# Fitting a minibinder to a DUF6429 protein

A phenylalanine at the end of a target helix is the landmark of this site: the starting binder surrounds it with side chains and hydrogen-bonds to its backbone. The target is a DUF6429 domain-containing protein from Pseudomonadota, and the binder has 63 residues and three helices.

Target sequence: MGDPEIDVDLIDEAVLALMFLTLQREDRQLPIWRAWKSFDWAAMGRLHEKDLILDPVGKAKSVVITEEGRRRSEAAFYRLFACREESQATSEG

Starting binder: PKIDKKKVAAWKRMAEDFLADPKNAGASADILRAHRQIAAMLKILLENGGPTPEDQKKVEELQ

This is the structural model for those sequences.
């Protein structure tokens, strides 16, 4: 049988992009952001190795995202799932 | 931010097709779980415009 070749980087990028939708500020006084930890554990581990999130181990339902992680999650979300602009696909405008 | 429903639907379809294809039944548990979670989040995005705290539990329960 064909063993599916899975591009884990693509999967991790999708997960990171979706974490953007879950961002919330930890504290008004500190610039600390958290995202859901609900995703595939292996993906969370790889994101941690890349310093995009802090240690995901523990009981919390969310994880602290680094400044780089937050920036990349936003970029990934817009690239994968968002309209860049109300761009003209045709002659609409 | 405005979602691109075509992009989201295409990604959701890709994840669902991966899961439905018997050739992929032998994929690792991690890969299968990731596809289930991606599909679920994209469904939420399409139907509700974005996840709620209640949706977090639904996504977590996809094992």
């Amino acid at each position: 049988m064909g063993d599916p070749e899975i591009d884990v980087d693509l999967i991790d990028e999708a997960v990171l992009a979706l974490m953007f939708l879950t961002l919330q500020r930890e504290d008004r006084q500190l610039p600390i952001w958290r995202a859901w930890k609900s995703f595939d554990w292996a993906a969370m581990g790889r994101l941690h190795e890349k310093d995009l999130i802090l240690d995901p181990v523990g009981k919390a339902k969310s994880v602290v995202i680094t400044e780089e992680g937050r920036r990349r999650s936003e970029a990934a979300f817009y690239r994968l799932f968002a309209c860049r602009e109300e761009s003209q696909a045709t002659s609409e405008g | 931010p405005k979602i691109d429903k075509k992009k989201v639907a295409a990604w959701k379809r890709m994840a669902e097709d991966f899961l439905a294809d018997p050739k992929n039944a032998g994929a690792s548990a991690d890969i299968l779980r990731a596809h289930r979670q991606i599909a679920a989040m994209l469904k939420i995005l399409l139907e509700n415009g974005g996840p709620t705290p209640e949706d977090q539990k639904k996504v977590e329960e996809l094992q």

That phenylalanine, Phe81, shares a hydrophobic face of the target with Ile11, Ala14, Leu18 and Leu21. Alongside lie a strand bearing Trp36 and a loop bearing Ser38, Phe39 and Asp40.

All structures and binding verdicts here come from computation, not experiment. Each candidate is made from, and compared with, the best design so far, called the incumbent.

## I31V/E60P

What follows from shortening Ile31 in binder helix 2 and putting proline in helix 3? Computed binding goes down sharply. Originally Ile31 rests on target Ile6, and Glu60 on target Ser38, but the candidate cannot be placed reliably. Proline lacks a backbone amide hydrogen and may distort the helix, although neither mutation is tested alone.

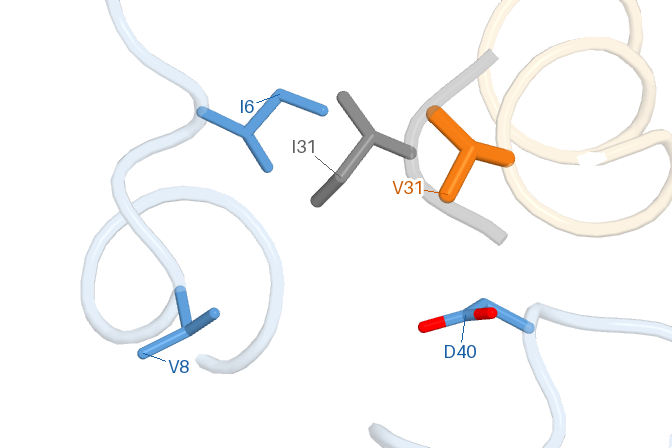
I31V near target Ile6, Val8 and Asp40, with the old side chain gray, the new one orange and target residues blue. The close-ups each come from a single predicted structure, whose polar contacts are dashed; some don't hold up in repeat predictions, and the text doesn't count them.

## I3A/R33D

How does the binder fare with alanine in its opening loop and a charge reversal in helix 2? Predicted binding is far weaker. Ile3 only grazes the target around Phe81, whereas Arg33 forms a salt bridge with target Asp40. An aspartate could turn that attraction into repulsion, but with paired mutations and no trustworthy model of the complex, this remains an inference.

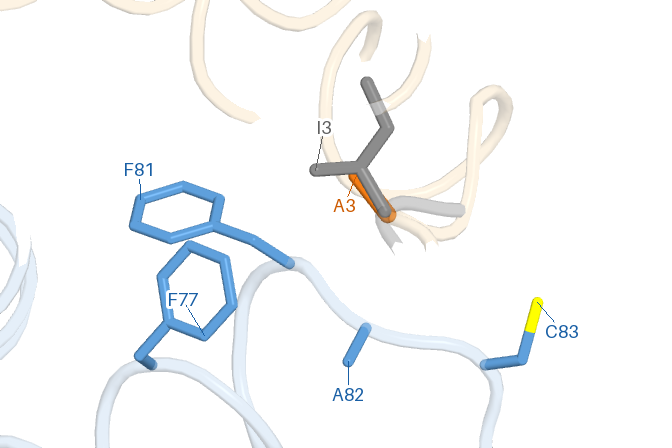
I3A beside target Phe77, Phe81, Ala82 and Cys83.

## H35E/Q56L

What do glutamate in helix 2 and leucine in helix 3 do together? The modelled interface improves, and this candidate becomes the incumbent. Glu35 lies against target Ile11, as histidine did. Gln56 touched target Trp36 and hydrogen-bonded to Ser38 and the Lys61 backbone. Leu56 gives up the Lys61 bond, but keeps Trp36, reaches target Thr22 and bonds to Ser38 through its own backbone.

Elsewhere, binder Ile31 gains target Ile11, binder Trp11 loses target Leu10, and binder Met41 and Pro51 leave Trp36. A nonpolar side chain plausibly suits the tryptophan ring, though the credit belongs to the pair of mutations.

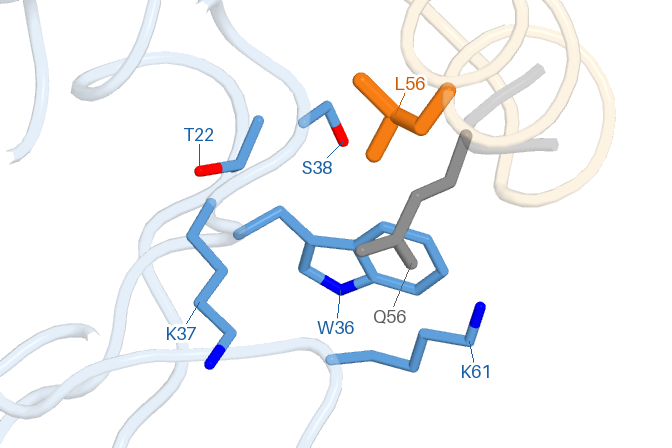
Q56L among target Thr22, Trp36, Ser38 and Lys61.

## K7E/V8G

What if neighbors in helix 1 become glutamate and glycine? The predicted effect is strongly negative, and no dependable binding arrangement emerges. In the incumbent, Lys7 hydrogen-bonds to the backbone of target Arg79 and Ala82, and both it and Val8 touch target Phe81. Glutamate cannot donate those bonds, while glycine has no side chain and tends to loosen helices, so either could be responsible.

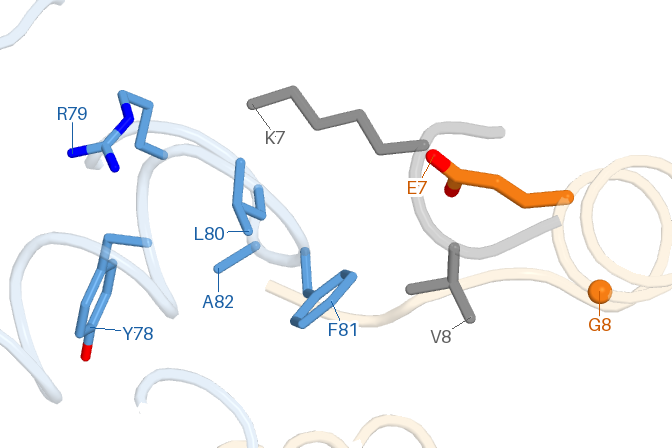
K7E/V8G laid onto the earlier design's pose, near target Arg79, Leu80, Phe81 and Ala82.

## I38W

How does tryptophan behave in the middle of helix 2? The modelled interface deteriorates badly. Ile38 nestles among target Ile11, Ala14, Val15 and Leu18, and Trp38 trades Ile11 for Phe39. Distant contacts change too: binder Phe18 leaves target Ile6, while binder Val59 meets Phe39. This suggests that the ring is too bulky for the space and shifts the whole binder.

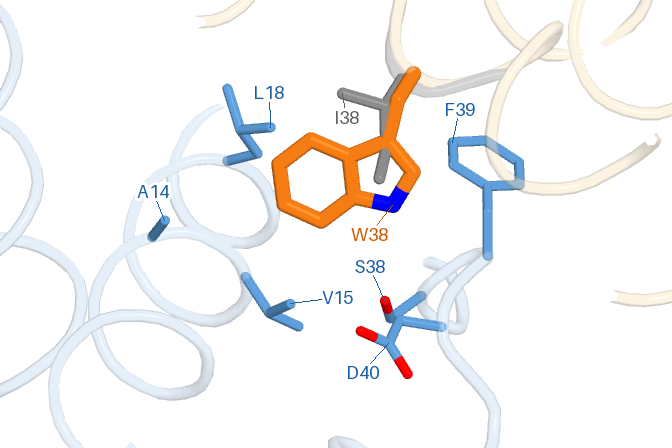
I38W with the old binder laid onto the new pose, beside target Ala14, Val15, Leu18 and Phe39.

## D4H

Does replacing Asp4 with histidine in the opening loop matter? The mutation is predicted to be harmless but no real gain, so the incumbent stays. Both residues touch target Ala82 and Cys83 and form a backbone-to-backbone hydrogen bond with Phe81. That bond needs no particular side chain, which may explain the tolerance.

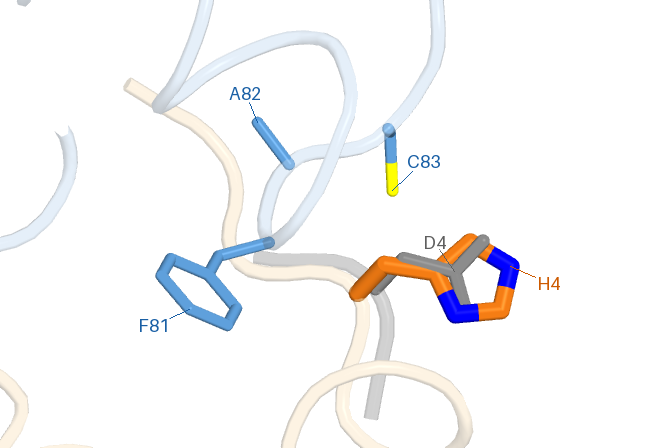
D4H next to target Phe81, Ala82 and Cys83.

## V8A/E60D

What comes of trimming one side chain in helix 1 and another in helix 3? Computed binding drops steeply. Val8 sits against target Phe81 and Glu60 against target Ser38, but their shorter replacements scarcely reach these partners. Preserving chemical character seems insufficient when reach is lost, though the cost of each mutation is unknown.

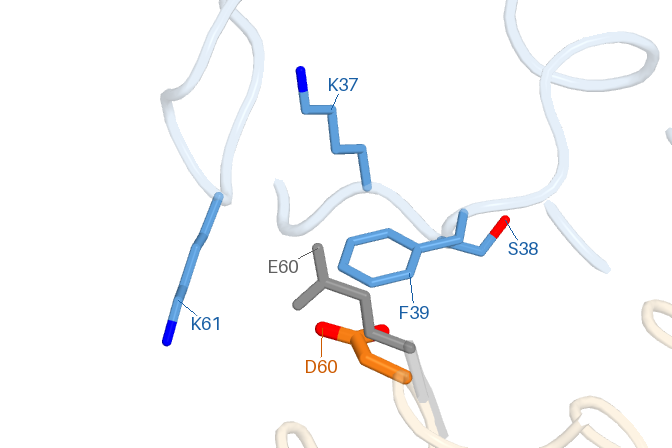
E60D near target Lys37, Ser38 and Lys61.

## P53Y

What does tyrosine do in place of Pro53, early in helix 3? It is predicted to be harmful. Proline and tyrosine both lean on target Trp36, so the contacts do not explain the loss. Proline often suits the start of a helix, and its rigidity may be useful here.

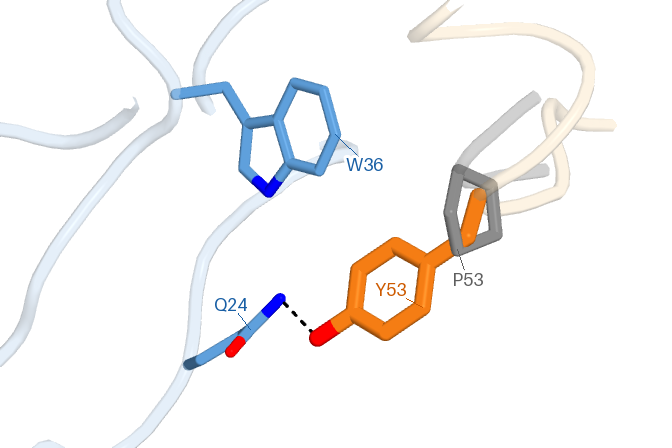
P53Y beside target Gln24 and Trp36.

## P1L

How does leucine serve as the binder's first residue? Predicted binding is essentially unchanged, and the mutation is not kept. Leu1 retains proline's contacts with target Phe77 and Tyr78 and adds Phe20. Extra hydrophobic contact may be worth little at a chain end, which is often mobile.

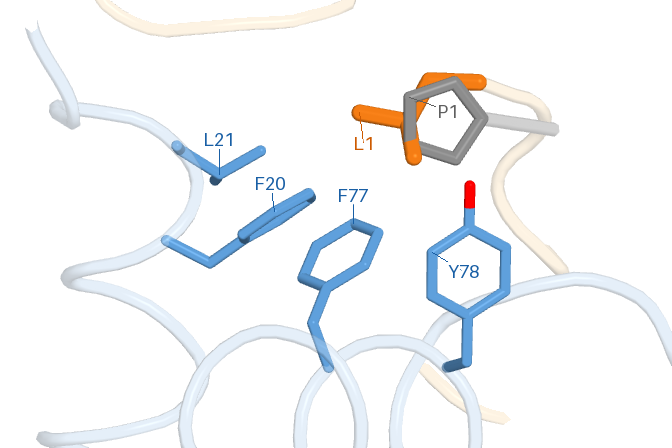
P1L among target Phe20, Phe77 and Tyr78.

## L56I

What happens when Leu56 in helix 3 becomes its isomer? Predicted binding is much weaker. Ile56 still touches target Trp36, but loses both the Thr22 contact and the backbone hydrogen bond to Ser38. Isoleucine branches closer to the backbone than leucine, so shape probably matters here even when size and hydrophobicity are matched.

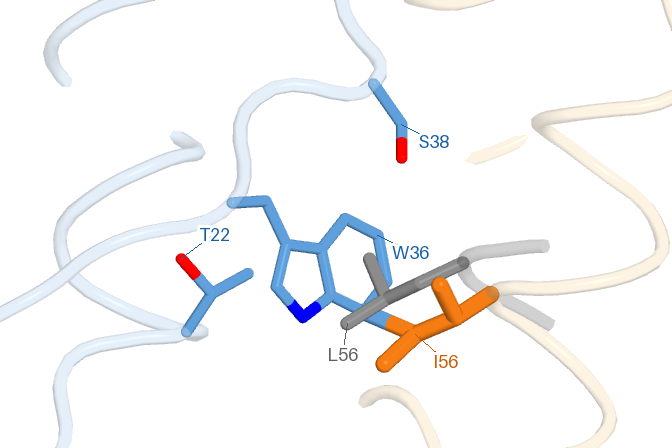
L56I with target Thr22, Trp36 and Ser38.

## P1L/I3W

What about two larger hydrophobic residues in the opening loop? Computed binding holds about level, leaving the incumbent in place. Leu1 exchanges target Tyr78 for Phe20, and Trp3 settles against target Phe77 and Ala82, which Ile3 only brushed. Binder Leu45 and Val59 also gain contacts, but Lys2 loses its backbone hydrogen bond with target Cys83. The gains and losses may cancel.

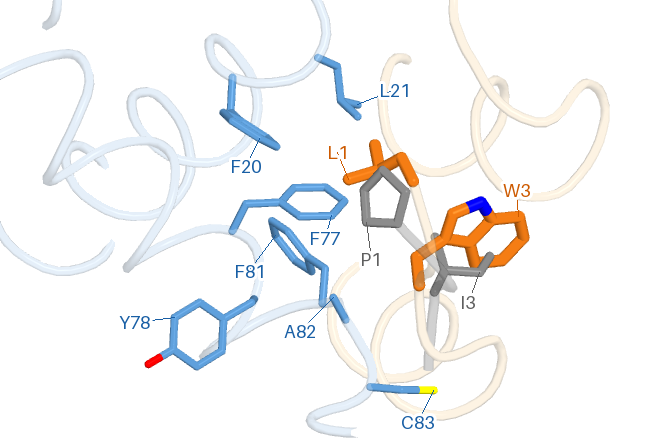
P1L/I3W near target Phe20, Phe77, Tyr78, Ala82 and Cys83.

## E60L

How does helix 3 respond when Glu60 turns nonpolar? The modelled interface deteriorates severely. Leu60 still meets target Ser38, yet contacts fall away along binder helix 2: Asp30 loses target Ala42, Gln37 its hydrogen bond to the target Asp40 backbone, and Ile38 target Val15. Glutamate may better suit the polar surroundings near target Lys61 and help keep the binder seated.

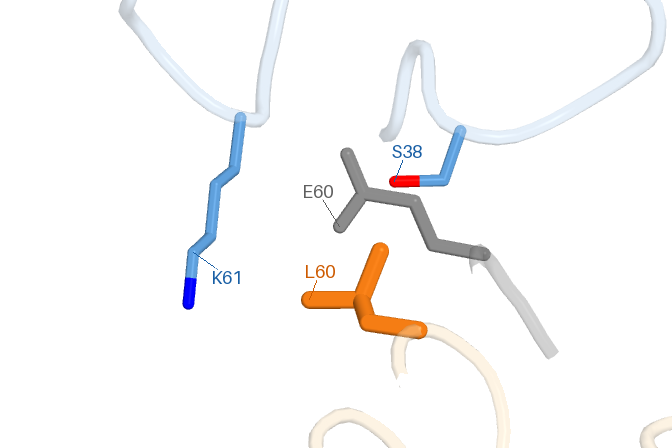
E60L beside target Ser38 and Lys61.

## L56F

What does an aromatic ring do at binder position 56? Computed binding goes down. Phe56 keeps target Thr22 and Trp36 and touches Ser38, but the backbone hydrogen bond to that serine disappears, and binder Met41 parts from target Phe39. The larger ring probably fits less neatly against this loop than leucine does.

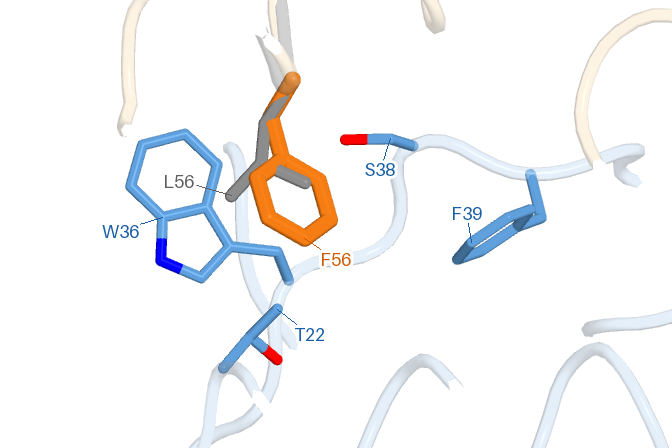
L56F among target Thr22, Trp36, Ser38 and Phe39.

## P1M

Does methionine at the start of the chain make a difference? The predicted effect is neutral, so proline stays. Met1 rests on the same target residues, Phe77 and Tyr78. Meanwhile binder Leu45 gains Phe77, and Glu35 loses target Ile11. As with leucine, this end appears to accept another nonpolar residue without benefit.

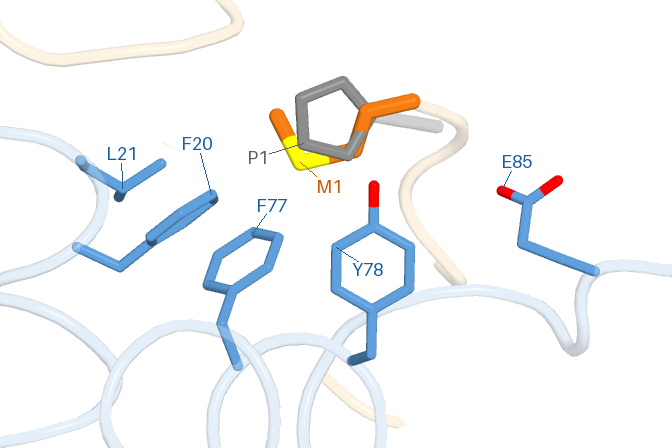
P1M near target Phe20, Phe77 and Tyr78.

## D4F/I38W

What results from pairing phenylalanine in the opening loop with tryptophan in helix 2? The combination is predicted to be very harmful. The complex is too uncertain to show what becomes of Asp4's backbone bond with target Phe81, or of Ile38's hydrophobic contacts. I38W alone carries a large predicted penalty and could account for this one, leaving the role of D4F unresolved.

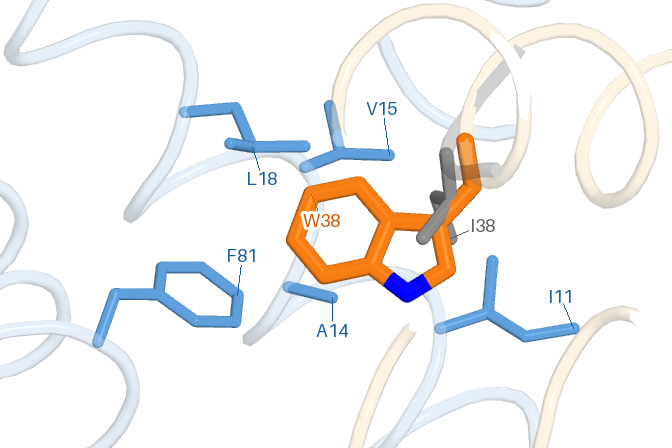
I38W laid onto the earlier design's pose, among target Ile11, Ala14, Val15, Leu18 and Phe81.

## D30S

What if Asp30, early in helix 2, becomes serine? Predicted binding is stronger, and D30S joins H35E/Q56L in the incumbent. Asp30 touched target Asp40 and Ala42, placing two negative charges close together. Ser30 gives up that packing and hydrogen-bonds to Asp40 instead. Replacing a repelling carboxylate with a hydroxyl donor is the likely source of the gain.

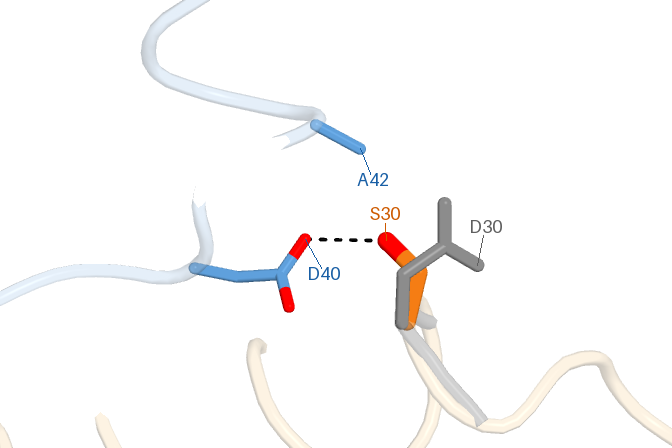
D30S beside target Asp40 and Ala42.

## A34S

What does adding a hydroxyl to Ala34, a turn further along helix 2, do? Computed binding goes up, and the mutation is kept. Alanine only skims target Ile11 and Asp40. Serine makes fuller contact with Ile11, and binder Arg33 now lies against Asp40 as well as forming its salt bridge. No new hydrogen bond to the target appears, so a snugger fit is the more plausible explanation.

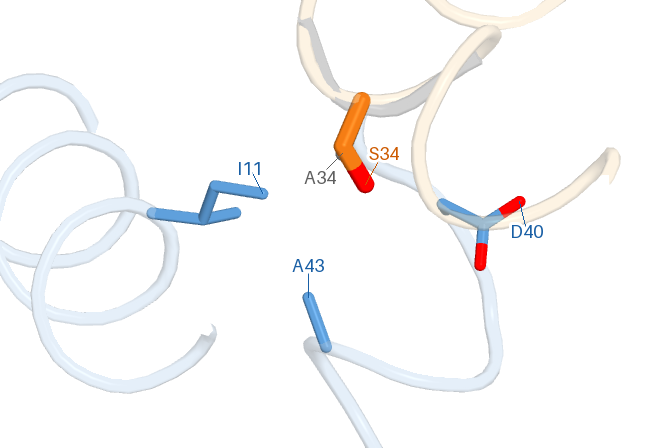
A34S near target Ile11, Asp40 and Ala43.

## D30S/A34S/H35E/Q56L

The best design overall carries these four mutations. Its predicted binding is far stronger than that of the starting binder, and its interface is modelled with confidence.

Final binder: PKIDKKKVAAWKRMAEDFLADPKNAGASASILRSERQIAAMLKILLENGGPTPEDLKKVEELQ

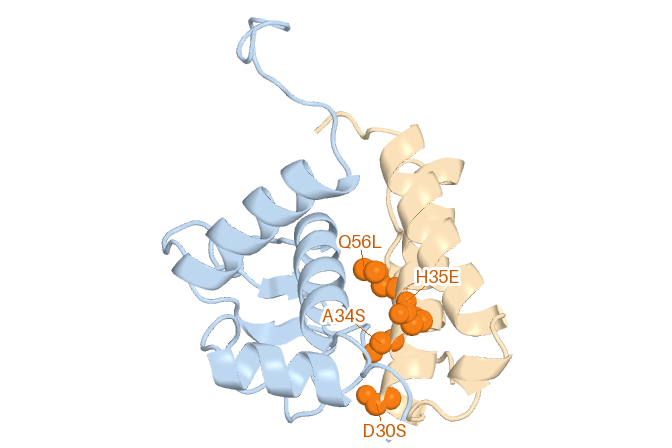
The whole final complex, with the target pale blue, the binder pale orange and side chains that differ from the start as orange spheres.

## What this target wants from a binder

On the target's hydrophobic face, the predictions favor nonpolar side chains of fitting size. Binder Ile38 covers target Ile11, Ala14, Val15 and Leu18, where tryptophan appears too large. Binder Lys7, Val8, Trp11 and Leu42 gather around target Phe81. The case for keeping Lys7 and Val8 rests on paired mutations, while Trp11 and Leu42 are supported by their contacts alone.

Near target Trp36, the models prefer binder Pro53 to tyrosine, and Leu56 to isoleucine or phenylalanine. Around target Asp40, they favor a small neutral hydrogen-bond donor at binder position 30 and retain the Arg33 salt bridge, with Ser34 filling space toward target Ile11. Binder position 60 does best as glutamate, which in the final model touches target Ser38 and forms a salt bridge with Lys61.

The predictions argue against acidic residues facing target Asp40, excess bulk at binder positions 38 and 56, and leucine at 60. Candidates that shorten Val8 or put aspartate or proline at 60 also fare poorly, though always with a second mutation. Enlarging the hydrophobic residues at binder positions 1 and 3 brings no predicted advantage.